The starting design is a 125-residue nanobody modelled against the sporulation protein YabP from Clostridia, where it sits across a set of strands and a neighbouring helix. Every structure and binding effect described here is computed, and none is measured.

Target: MVEKEHSVLVERREKLTIKGGVLKVHSFDDSKIILETKLGFMELSGEDIHIEELNLEEGDLSAKGRFDGLKYLEERSLKEKGKGILSKILK

Starting design: EVQLVESGGGLVQAGGSLRLFCAASGFTYETLLSAWLRQAPGKRREWVAYIFNSGTTDYADSVRDRFTISRDNAKNTVSLQMNSLKPEDTAIYFCAAAIMERDSDTGIFIQTVHWGQGTQVTVSS

Modelled complex:
């Protein structure tokens, strides 16, 4: 079997497509999407960003908005990320 | 339709232990965060413990070191092990989850919060 790569395509700073390697969605809001990938945790940042397509069996994701950045995170910094979701339960 | 069902509550003497379970069903995507909350008679609902999809956990100070939250992904269950129970732990315990769903109106992914109906824990002195 051909092993699916992990690639990221950003088009016009408005559409971001990940092909392969997405393992889990950790958290997301309109400014950040945090994913677990086979190459580590990844943060997508921007304005008015949202996930349009997700296929965890293939490890694919697409998102739209205005993207500011993409970076891979160290595991320690992850503890501080995504805590905004807590307000949806703890209100 | 997402459903959360708590079980494992009951009456126990102070110093005893109970294990609560929360079974989740009816969703296609991931649970991003699971939590236990409780409401004692005449008090506001308070947060007890949570666990992220990544496995990161935290606890309220009043239960730290006595309670342990854990998740069994194969069974879609979250549990709360409660040790060294005190009469002050008497409450209705609720599980809650933030679940990833596709919004039927927009087609984009959103987070929705769901609650169980609660299970009574009574700790006698």
């Amino acid at each position: 079997m051909v092993e699916k790569e992990h690639s990221v395509l950003v088009e016009r700073r408005e559409k971001l497509t990940i092909k392969g390697g997405v393992l889990k969605v950790h958290s997301f809001d309109d400014s950040k999407i945090i994913l677990e990938t086979k190459l580590g945790f990844m943060e997508l940042s921007g304005e008015d960003i949202h996930i349009e397509e997700l296929n965890l069996e293939e490890g694919d994701l697409s998102a739209k908005g205005r993207f500011d950045g993409l970076k891979y995170l160290e595991e320690r910094s992850l503890k501080e990320k995504g805590k905004g979701i807590l307000s949806k339960i703890l209100k | 339709e997402v459903q959360l069902v708590e079980s494992g509550g009951g009456l126990v003497q102070a110093g005893g232990s109970l294990r609560l379970f929360c079974a989740a069903s009816g969703f296609t995507y991931e649970t991003l965060l699971s939590a236990w909350l409780r409401q004692a008679p005449g008090k506001r609902r308070e947060w007890v413990a949570y666990i992220f999809n990544s496995g990161t956990t935290d606890y309220a100070d009043s239960v730290r070191d006595r309670f342990t939250i854990s998740r069994d992904n194969a069974k879609n269950t979250v549990s709360l092990q409660m040790n060294s129970l005190k009469p002050e732990d008497t409450a209705i315990y609720f599980c809650a989850a933030a679940i990833m769903e596709r919004d039927s109106d927009t087609g984009i992914f959103i987070q929705t919060v769901h609650w169980g109906q609660g299970t009574q824990v009574t700790v006698s002195s």

Residues are numbered sequentially along each chain, not by an antibody scheme. Of the binder's three loops, CDR3 makes the broadest contact. Its Phe109 pairs backbone to backbone with target Ile51, Arg102 forms a salt bridge with target Glu53, and Met100 rests on a hydrophobic patch of target Val25, Phe28, Ile51 and Leu54. CDR1 and CDR2 meet the strand around target Val25, while all three loops and the framework share the helical face formed by target Ile85, Leu86, Ile89 and Leu90. Each variant is made from the working design, the best so far, and compared with it.

With Glu30Met/Thr56Trp, predicted affinity rises. In CDR1, Glu30 touches only target Leu56, whereas methionine also reaches Val25, a nonpolar neighbour that should suit an uncharged chain. In CDR2, Thr56 has no lasting contact, but tryptophan lies against target Lys79. Either swap could be responsible, and both enter the working design.

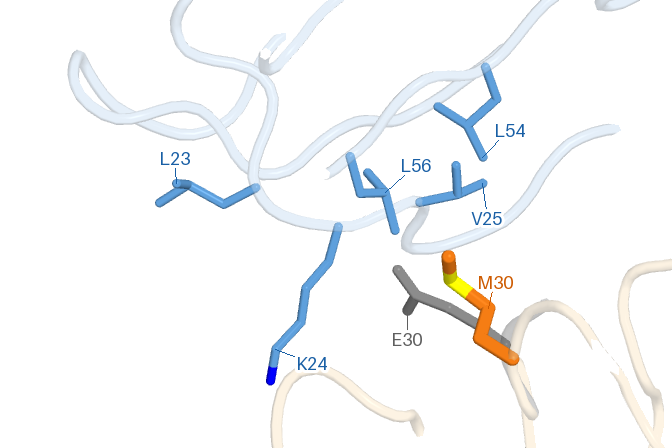
Glu30Met, with the old side chain in gray, the new one in orange, and target residues including Val25 and Leu56 in blue. In every panel, a dashed line is a polar contact in that particular model; only those that persist from model to model count as bonds in the text.

Phe52Thr/Met100Leu scores below the working design. In CDR2, the small threonine keeps target His26 but gives up the ring's contacts with Gly82 and Ile85. In CDR3, leucine covers target Val25 and Phe28 without reaching Ile51 and Leu54. Binder Gln111 also loses its hydrogen bond to the target backbone, so a thinner interface is a plausible cause.

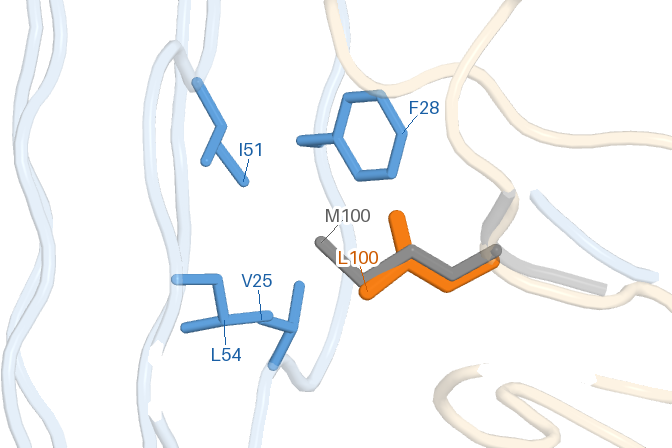
Met100Leu beside target Val25, Phe28, Ile51 and Leu54.

Predicted affinity falls with Phe52Thr/Met100Leu/Ile108Tyr. The tyrosine in CDR3 extends from target His50 to Glu52, but Leu100 again covers only part of the hydrophobic patch and Thr52 hardly meets the target. The added aromatic surface apparently cannot offset these losses.

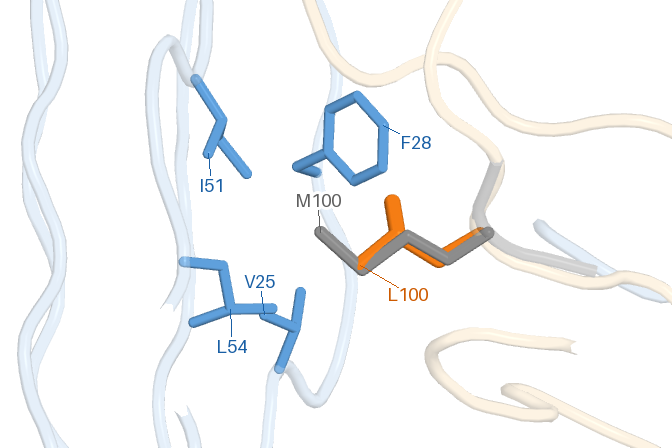
Met100Leu in the triple variant, with target Val25, Phe28, Ile51 and Leu54.

The variant Leu32Ile/Gln111Phe scores below the working design. Isoleucine branches closer to the backbone than leucine, and at this CDR1 position it retains target Val25 but loses Phe28 and Ile85. In CDR3, Phe111 gains target Lys88, but its ring cannot donate the hydrogen bond that glutamine makes to the Phe28 backbone. Either loss could matter.

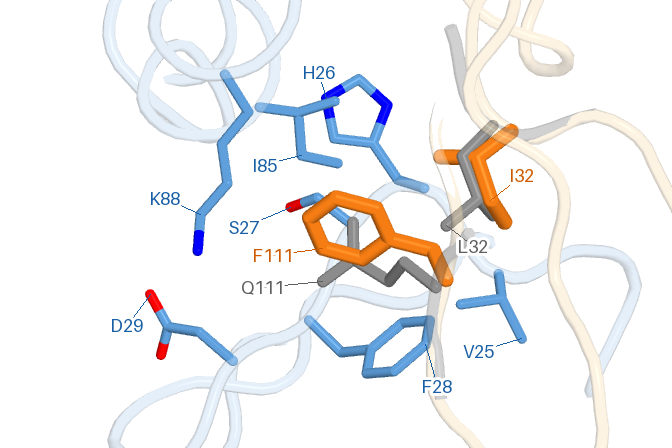
Leu32Ile/Gln111Phe among target Val25, Phe28, Ile85 and Lys88.

For Tyr50Leu/Phe52Tyr/Ile110Leu, predicted affinity falls. Leu50 in CDR2 still meets target Leu86, and position 110 in CDR3 still only grazes target Phe28. Tyr52 gains a hydrogen bond to the backbone of target Gly82 but leaves Ile85, while binder Leu33 and Ala98 also lose helix contacts. The new polar bond seems a poor exchange for that nonpolar packing.

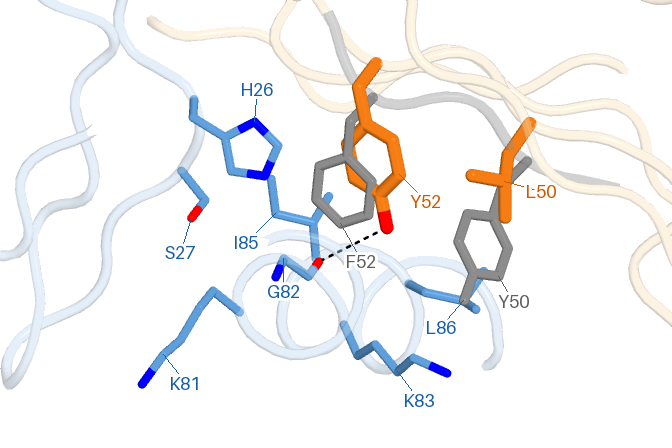
Tyr50Leu/Phe52Tyr near target His26, Gly82, Ile85 and Leu86.

Trp56Tyr/Phe109Ile scores below the working design. Tyr56 preserves the contact with target Lys79, and Ile109 preserves the backbone pairing with target Ile51. The smaller isoleucine, however, no longer spreads over target Glu52, Glu53 and Leu54, which suggests that the phenyl ring contributes beyond the pairing.

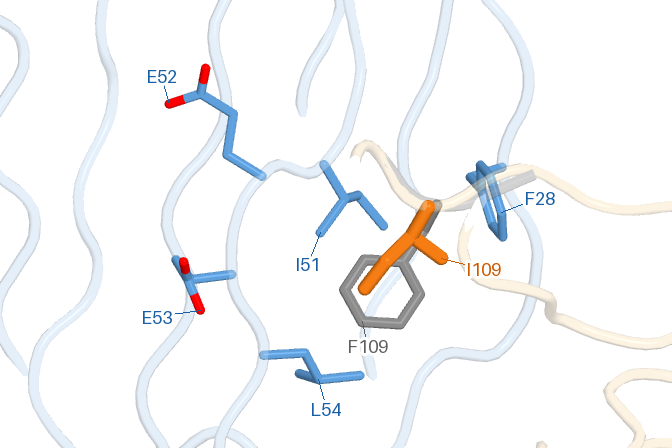
Phe109Ile along target Ile51, Glu52, Glu53 and Leu54.

With Phe52Thr/Met100Leu/Gln111Met, predicted affinity rises, and all three swaps are carried forward. Met111 gives up the hydrogen bond to target Phe28 but packs against Phe28, Ile85 and now Lys88. Because the other two swaps score below the same working design as a pair, Gln111Met makes the difference in this background. A flexible nonpolar chain probably fits well between the target's strand and helix.

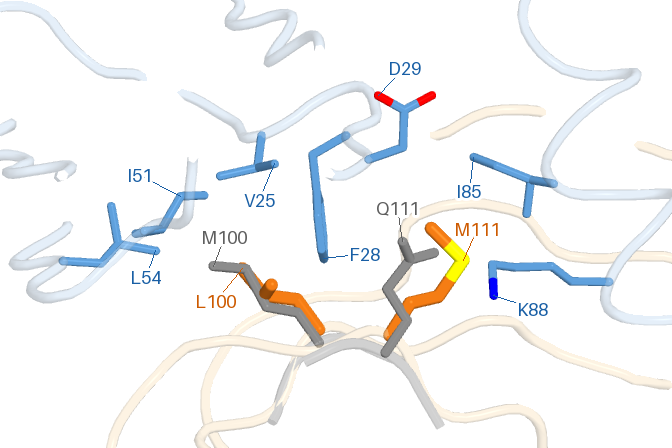
Met100Leu/Gln111Met with target Val25, Phe28, Ile85 and Lys88.

Met30Glu/Ser54Gly/Val113Ile scores far below the new working design. Glu30 hydrogen-bonds to the backbone of target Val25 but forfeits methionine's packing against Lys24, Val25 and Leu56. Glycine in CDR2 loses target Phe41, and Ile113 in CDR3 keeps target Ile89 but not Lys88. Packing recedes at all three sites, so no single swap can be blamed.

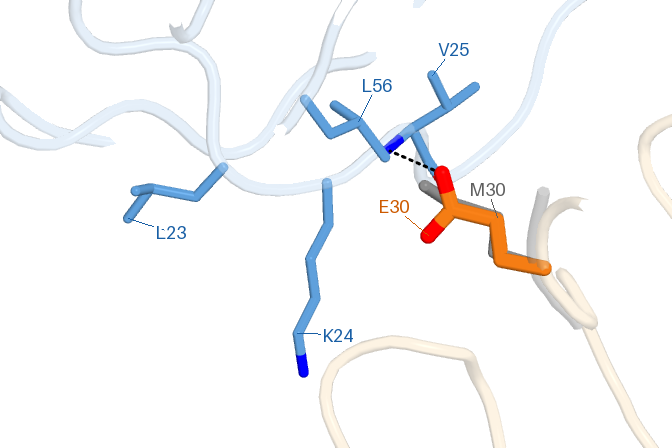
Met30Glu beside target Lys24, Val25 and Leu56.

Predicted affinity rises with Ile99Phe/Ile108Tyr/Met111Trp/Val113Ile, and these four CDR3 swaps join the working design. Trp111 retains methionine's contacts and restores the hydrogen bond to the target Phe28 backbone, as an indole offers both a broad face and an NH donor. Tyr108 adds target Glu52 and Lys64 to its His50 contact, hydrogen-bonding to the lysine. Ile113 has the same partners as valine, and Phe99 has no consistent contact. Positions 108 and 111 are the likeliest contributors, though neither is tested alone.

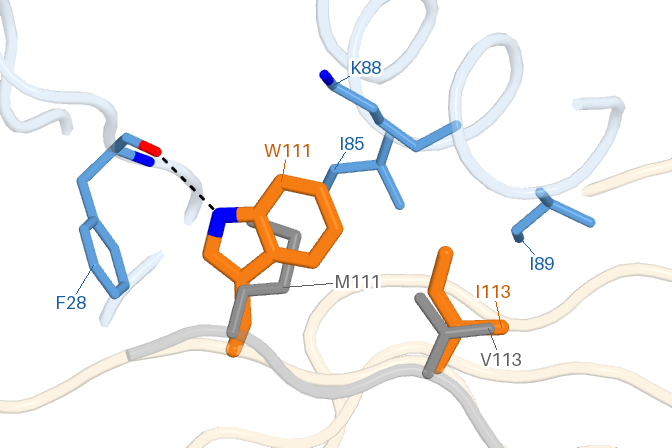
Met111Trp/Val113Ile against target Phe28, Ile85, Lys88 and Ile89.

Leu100Ile/Trp111Leu scores far below the working design. Ile100 keeps target Val25 and Phe28, but Leu111 loses both the hydrogen bond and the contacts with target Ile85 and Lys88. Leucine appears too short to bridge strand and helix. Binder Arg102 also loses its bond to the target Glu52 backbone.

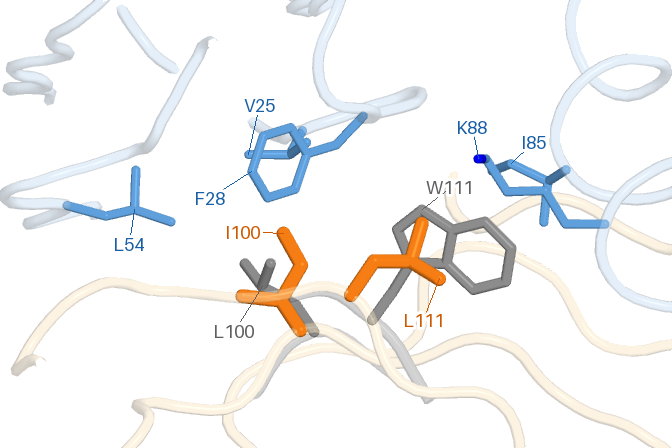
Leu100Ile/Trp111Leu with target Val25, Phe28, Ile85 and Lys88.

With Trp56Gln/Trp111Gln/Ile113Asp, predicted affinity falls steeply. The binder cannot be placed reliably, so there are no new contacts to interpret. On chemical grounds, removing two large rings and bringing a charge toward target Ile89 could undermine the hydrophobic interface.

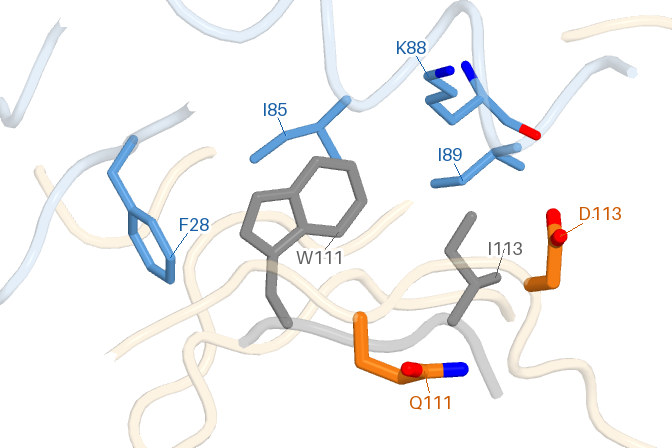
Trp111Gln/Ile113Asp laid onto the working design's pose, near target Phe28, Ile85, Lys88 and Ile89.

The variant Tyr50Glu/Asn53Thr/Ser54Gln/Ile110Val scores far below the working design, and the binder shifts on its target. In CDR2, Glu50 leaves target Leu86 to hydrogen-bond with Ser87, Thr53 loses asparagine's bonds to target Lys24 and Val25, and Gln54 trades target Phe41 for His26. Val110 stays peripheral, while binder Met30 loses its packing. The replaced CDR2 residues may therefore help hold the neighbouring loop against the target.

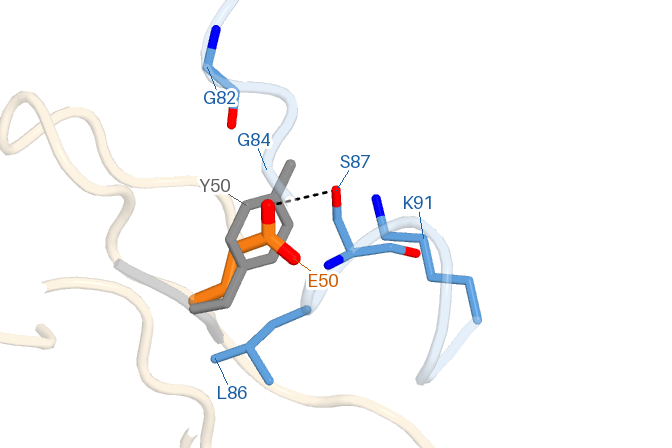
Tyr50Glu near target Leu86 and Ser87, with the old binder laid onto the new pose.

Predicted affinity falls sharply for Leu33Trp/Tyr50Phe/Trp111Ser. Trp33 in CDR1 and Phe50 in CDR2 both find hydrophobic partners on the target helix. Ser111 still hydrogen-bonds to target Phe28 but cannot reach Ile85 or Lys88. Although the other swaps may contribute, this suggests that the bond is not enough without the bulk.

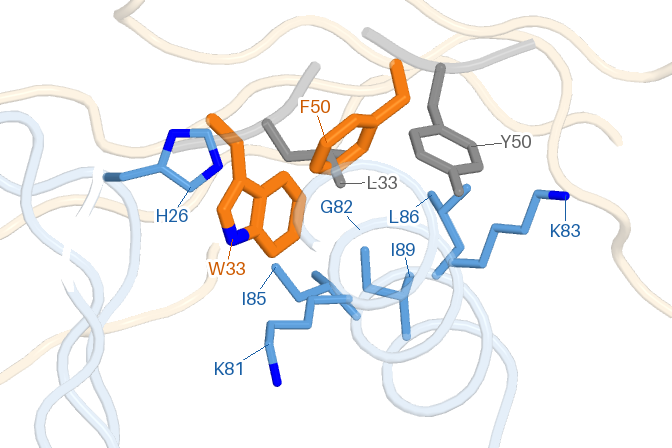
Leu33Trp/Tyr50Phe facing target Gly82, Ile85, Leu86 and Ile89.

Trp56Ile/Asp105Ser scores below the working design. Position 105 in CDR3 makes no persistent contact in either form, while Ile56 moves from target Lys79 to Leu78. A flat ring lying along the lysine may be the more favorable arrangement.

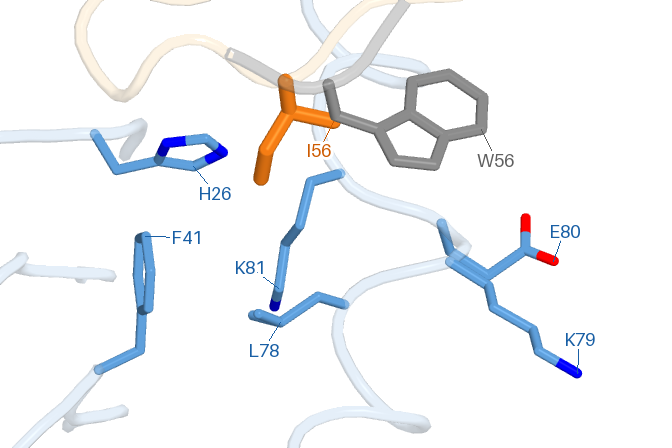
Trp56Ile beside target Leu78 and Lys79.

With Phe109Val/Ile110Asn/Ile113Met, predicted affinity falls a long way. Val109 keeps the backbone pairing but loses target Glu52 and Glu53, and Met113 loses target Lys88. Asn110 moves closer to target Phe28, apparently without making up for the reduced coverage elsewhere along CDR3.

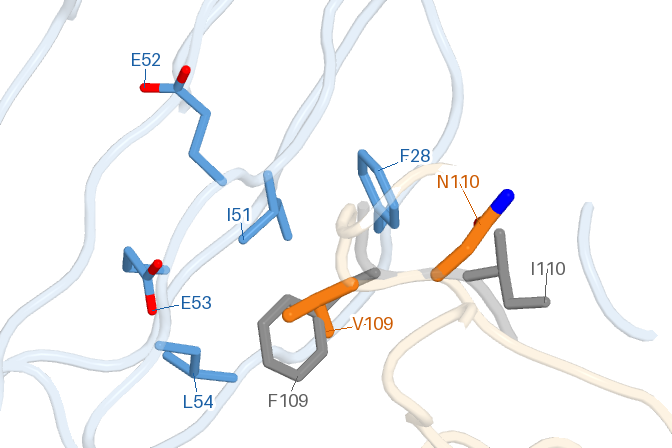
Phe109Val/Ile110Asn with target Phe28 and the strand from Ile51 to Leu54.

Thr52Val/Ser54Met scores far below the working design. The local contacts do not explain this, since Val52 keeps target His26 and Met54 adds target His26 and Leu78 to Phe41. Binder Met30, Leu33 and Trp47 lose some packing, so extra bulk in CDR2 may disturb the fit farther away.

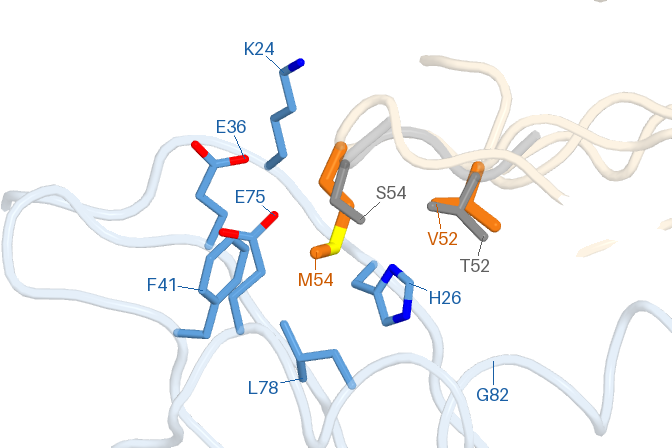
Thr52Val/Ser54Met among target His26, Phe41 and Leu78.

For Met30Glu/Ser54Gly/Trp56Ile, predicted affinity falls greatly. Glu30 only brushes target Lys24 and Leu56 and loses Val25, while Gly54 again leaves target Phe41. Ile56 touches target Leu78 and Lys79. Both variants containing Met30Glu/Ser54Gly fare very poorly, which casts suspicion on that pair without separating its members.

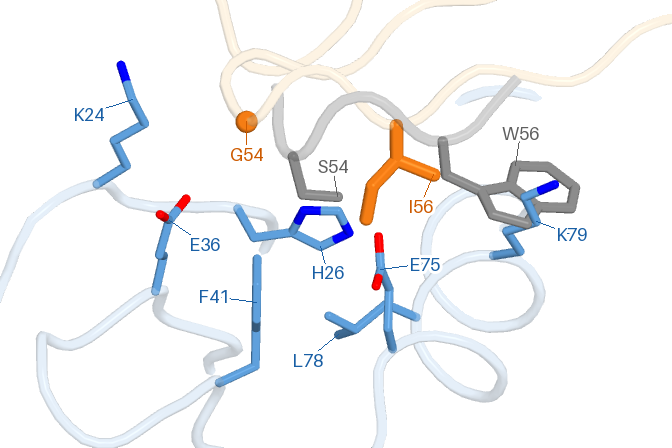
Ser54Gly/Trp56Ile near target Glu36, Phe41, Leu78 and Lys79.

Ser54Arg/Ala96Val/Phe109Trp scores far below the working design. Arg54 gains a salt bridge to target Glu36, and Val96 at the base of CDR3 keeps target Ile89. Yet Trp109, despite its size, loses target Glu52 and Glu53, and binder Asn53 loses its hydrogen bond to target Lys24. The new charge pair seems unable to repay a poorer fit.

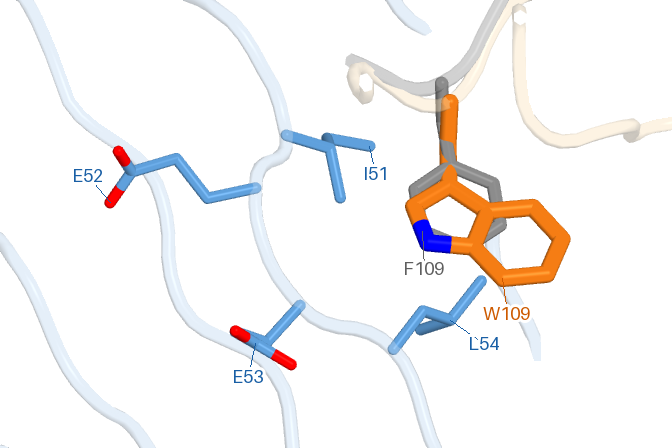
Phe109Trp along target Ile51, Glu52, Glu53 and Leu54.

The best design overall is thus Glu30Met/Phe52Thr/Thr56Trp/Ile99Phe/Met100Leu/Ile108Tyr/Gln111Trp/Val113Ile. Its predicted affinity is far above that of the start, and its interface is modelled with confidence.

Final design: EVQLVESGGGLVQAGGSLRLFCAASGFTYMTLLSAWLRQAPGKRREWVAYITNSGWTDYADSVRDRFTISRDNAKNTVSLQMNSLKPEDTAIYFCAAAFLERDSDTGYFIWTIHWGQGTQVTVSS

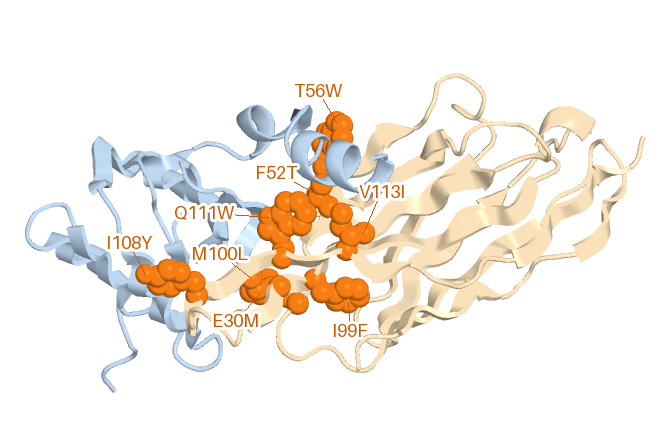
The final complex, with the target in pale blue, the binder in pale orange and side chains that differ from the start as orange spheres.

Against YabP, the predictions favor a binder that covers the nonpolar surfaces of both strands and helix while hydrogen-bonding to exposed backbone. Binder position 111 does best with a large side chain spanning target Phe28, Ile85 and Lys88. Methionine serves, and tryptophan adds a hydrogen bond, although phenylalanine brings no gain when paired with Leu32Ile. Along the strand around target Ile51, the favored set is Phe109, Tyr108 and the positively charged Arg102.

Elsewhere, the predictions favor nonpolar Met30 and Leu32 near target Val25, tryptophan at 56 against target Lys79, and hydrogen-bonding Asn53 beside a small Ser54. Binder Leu33, Trp47, Tyr50 and Ile113 supply hydrophobic cover for the helix. Thr52, Phe99 and Leu100 are carried along with other swaps and show no benefit of their own.

The changes to avoid, bearing in mind that each is tested in combination, are acidic residues at binder positions 30, 50 and 113, smaller side chains in place of Trp56 or Trp111, and replacements for Ser54 or Phe109, whether larger or smaller. In these predictions, an added hydrogen bond or salt bridge seldom compensates for lost packing.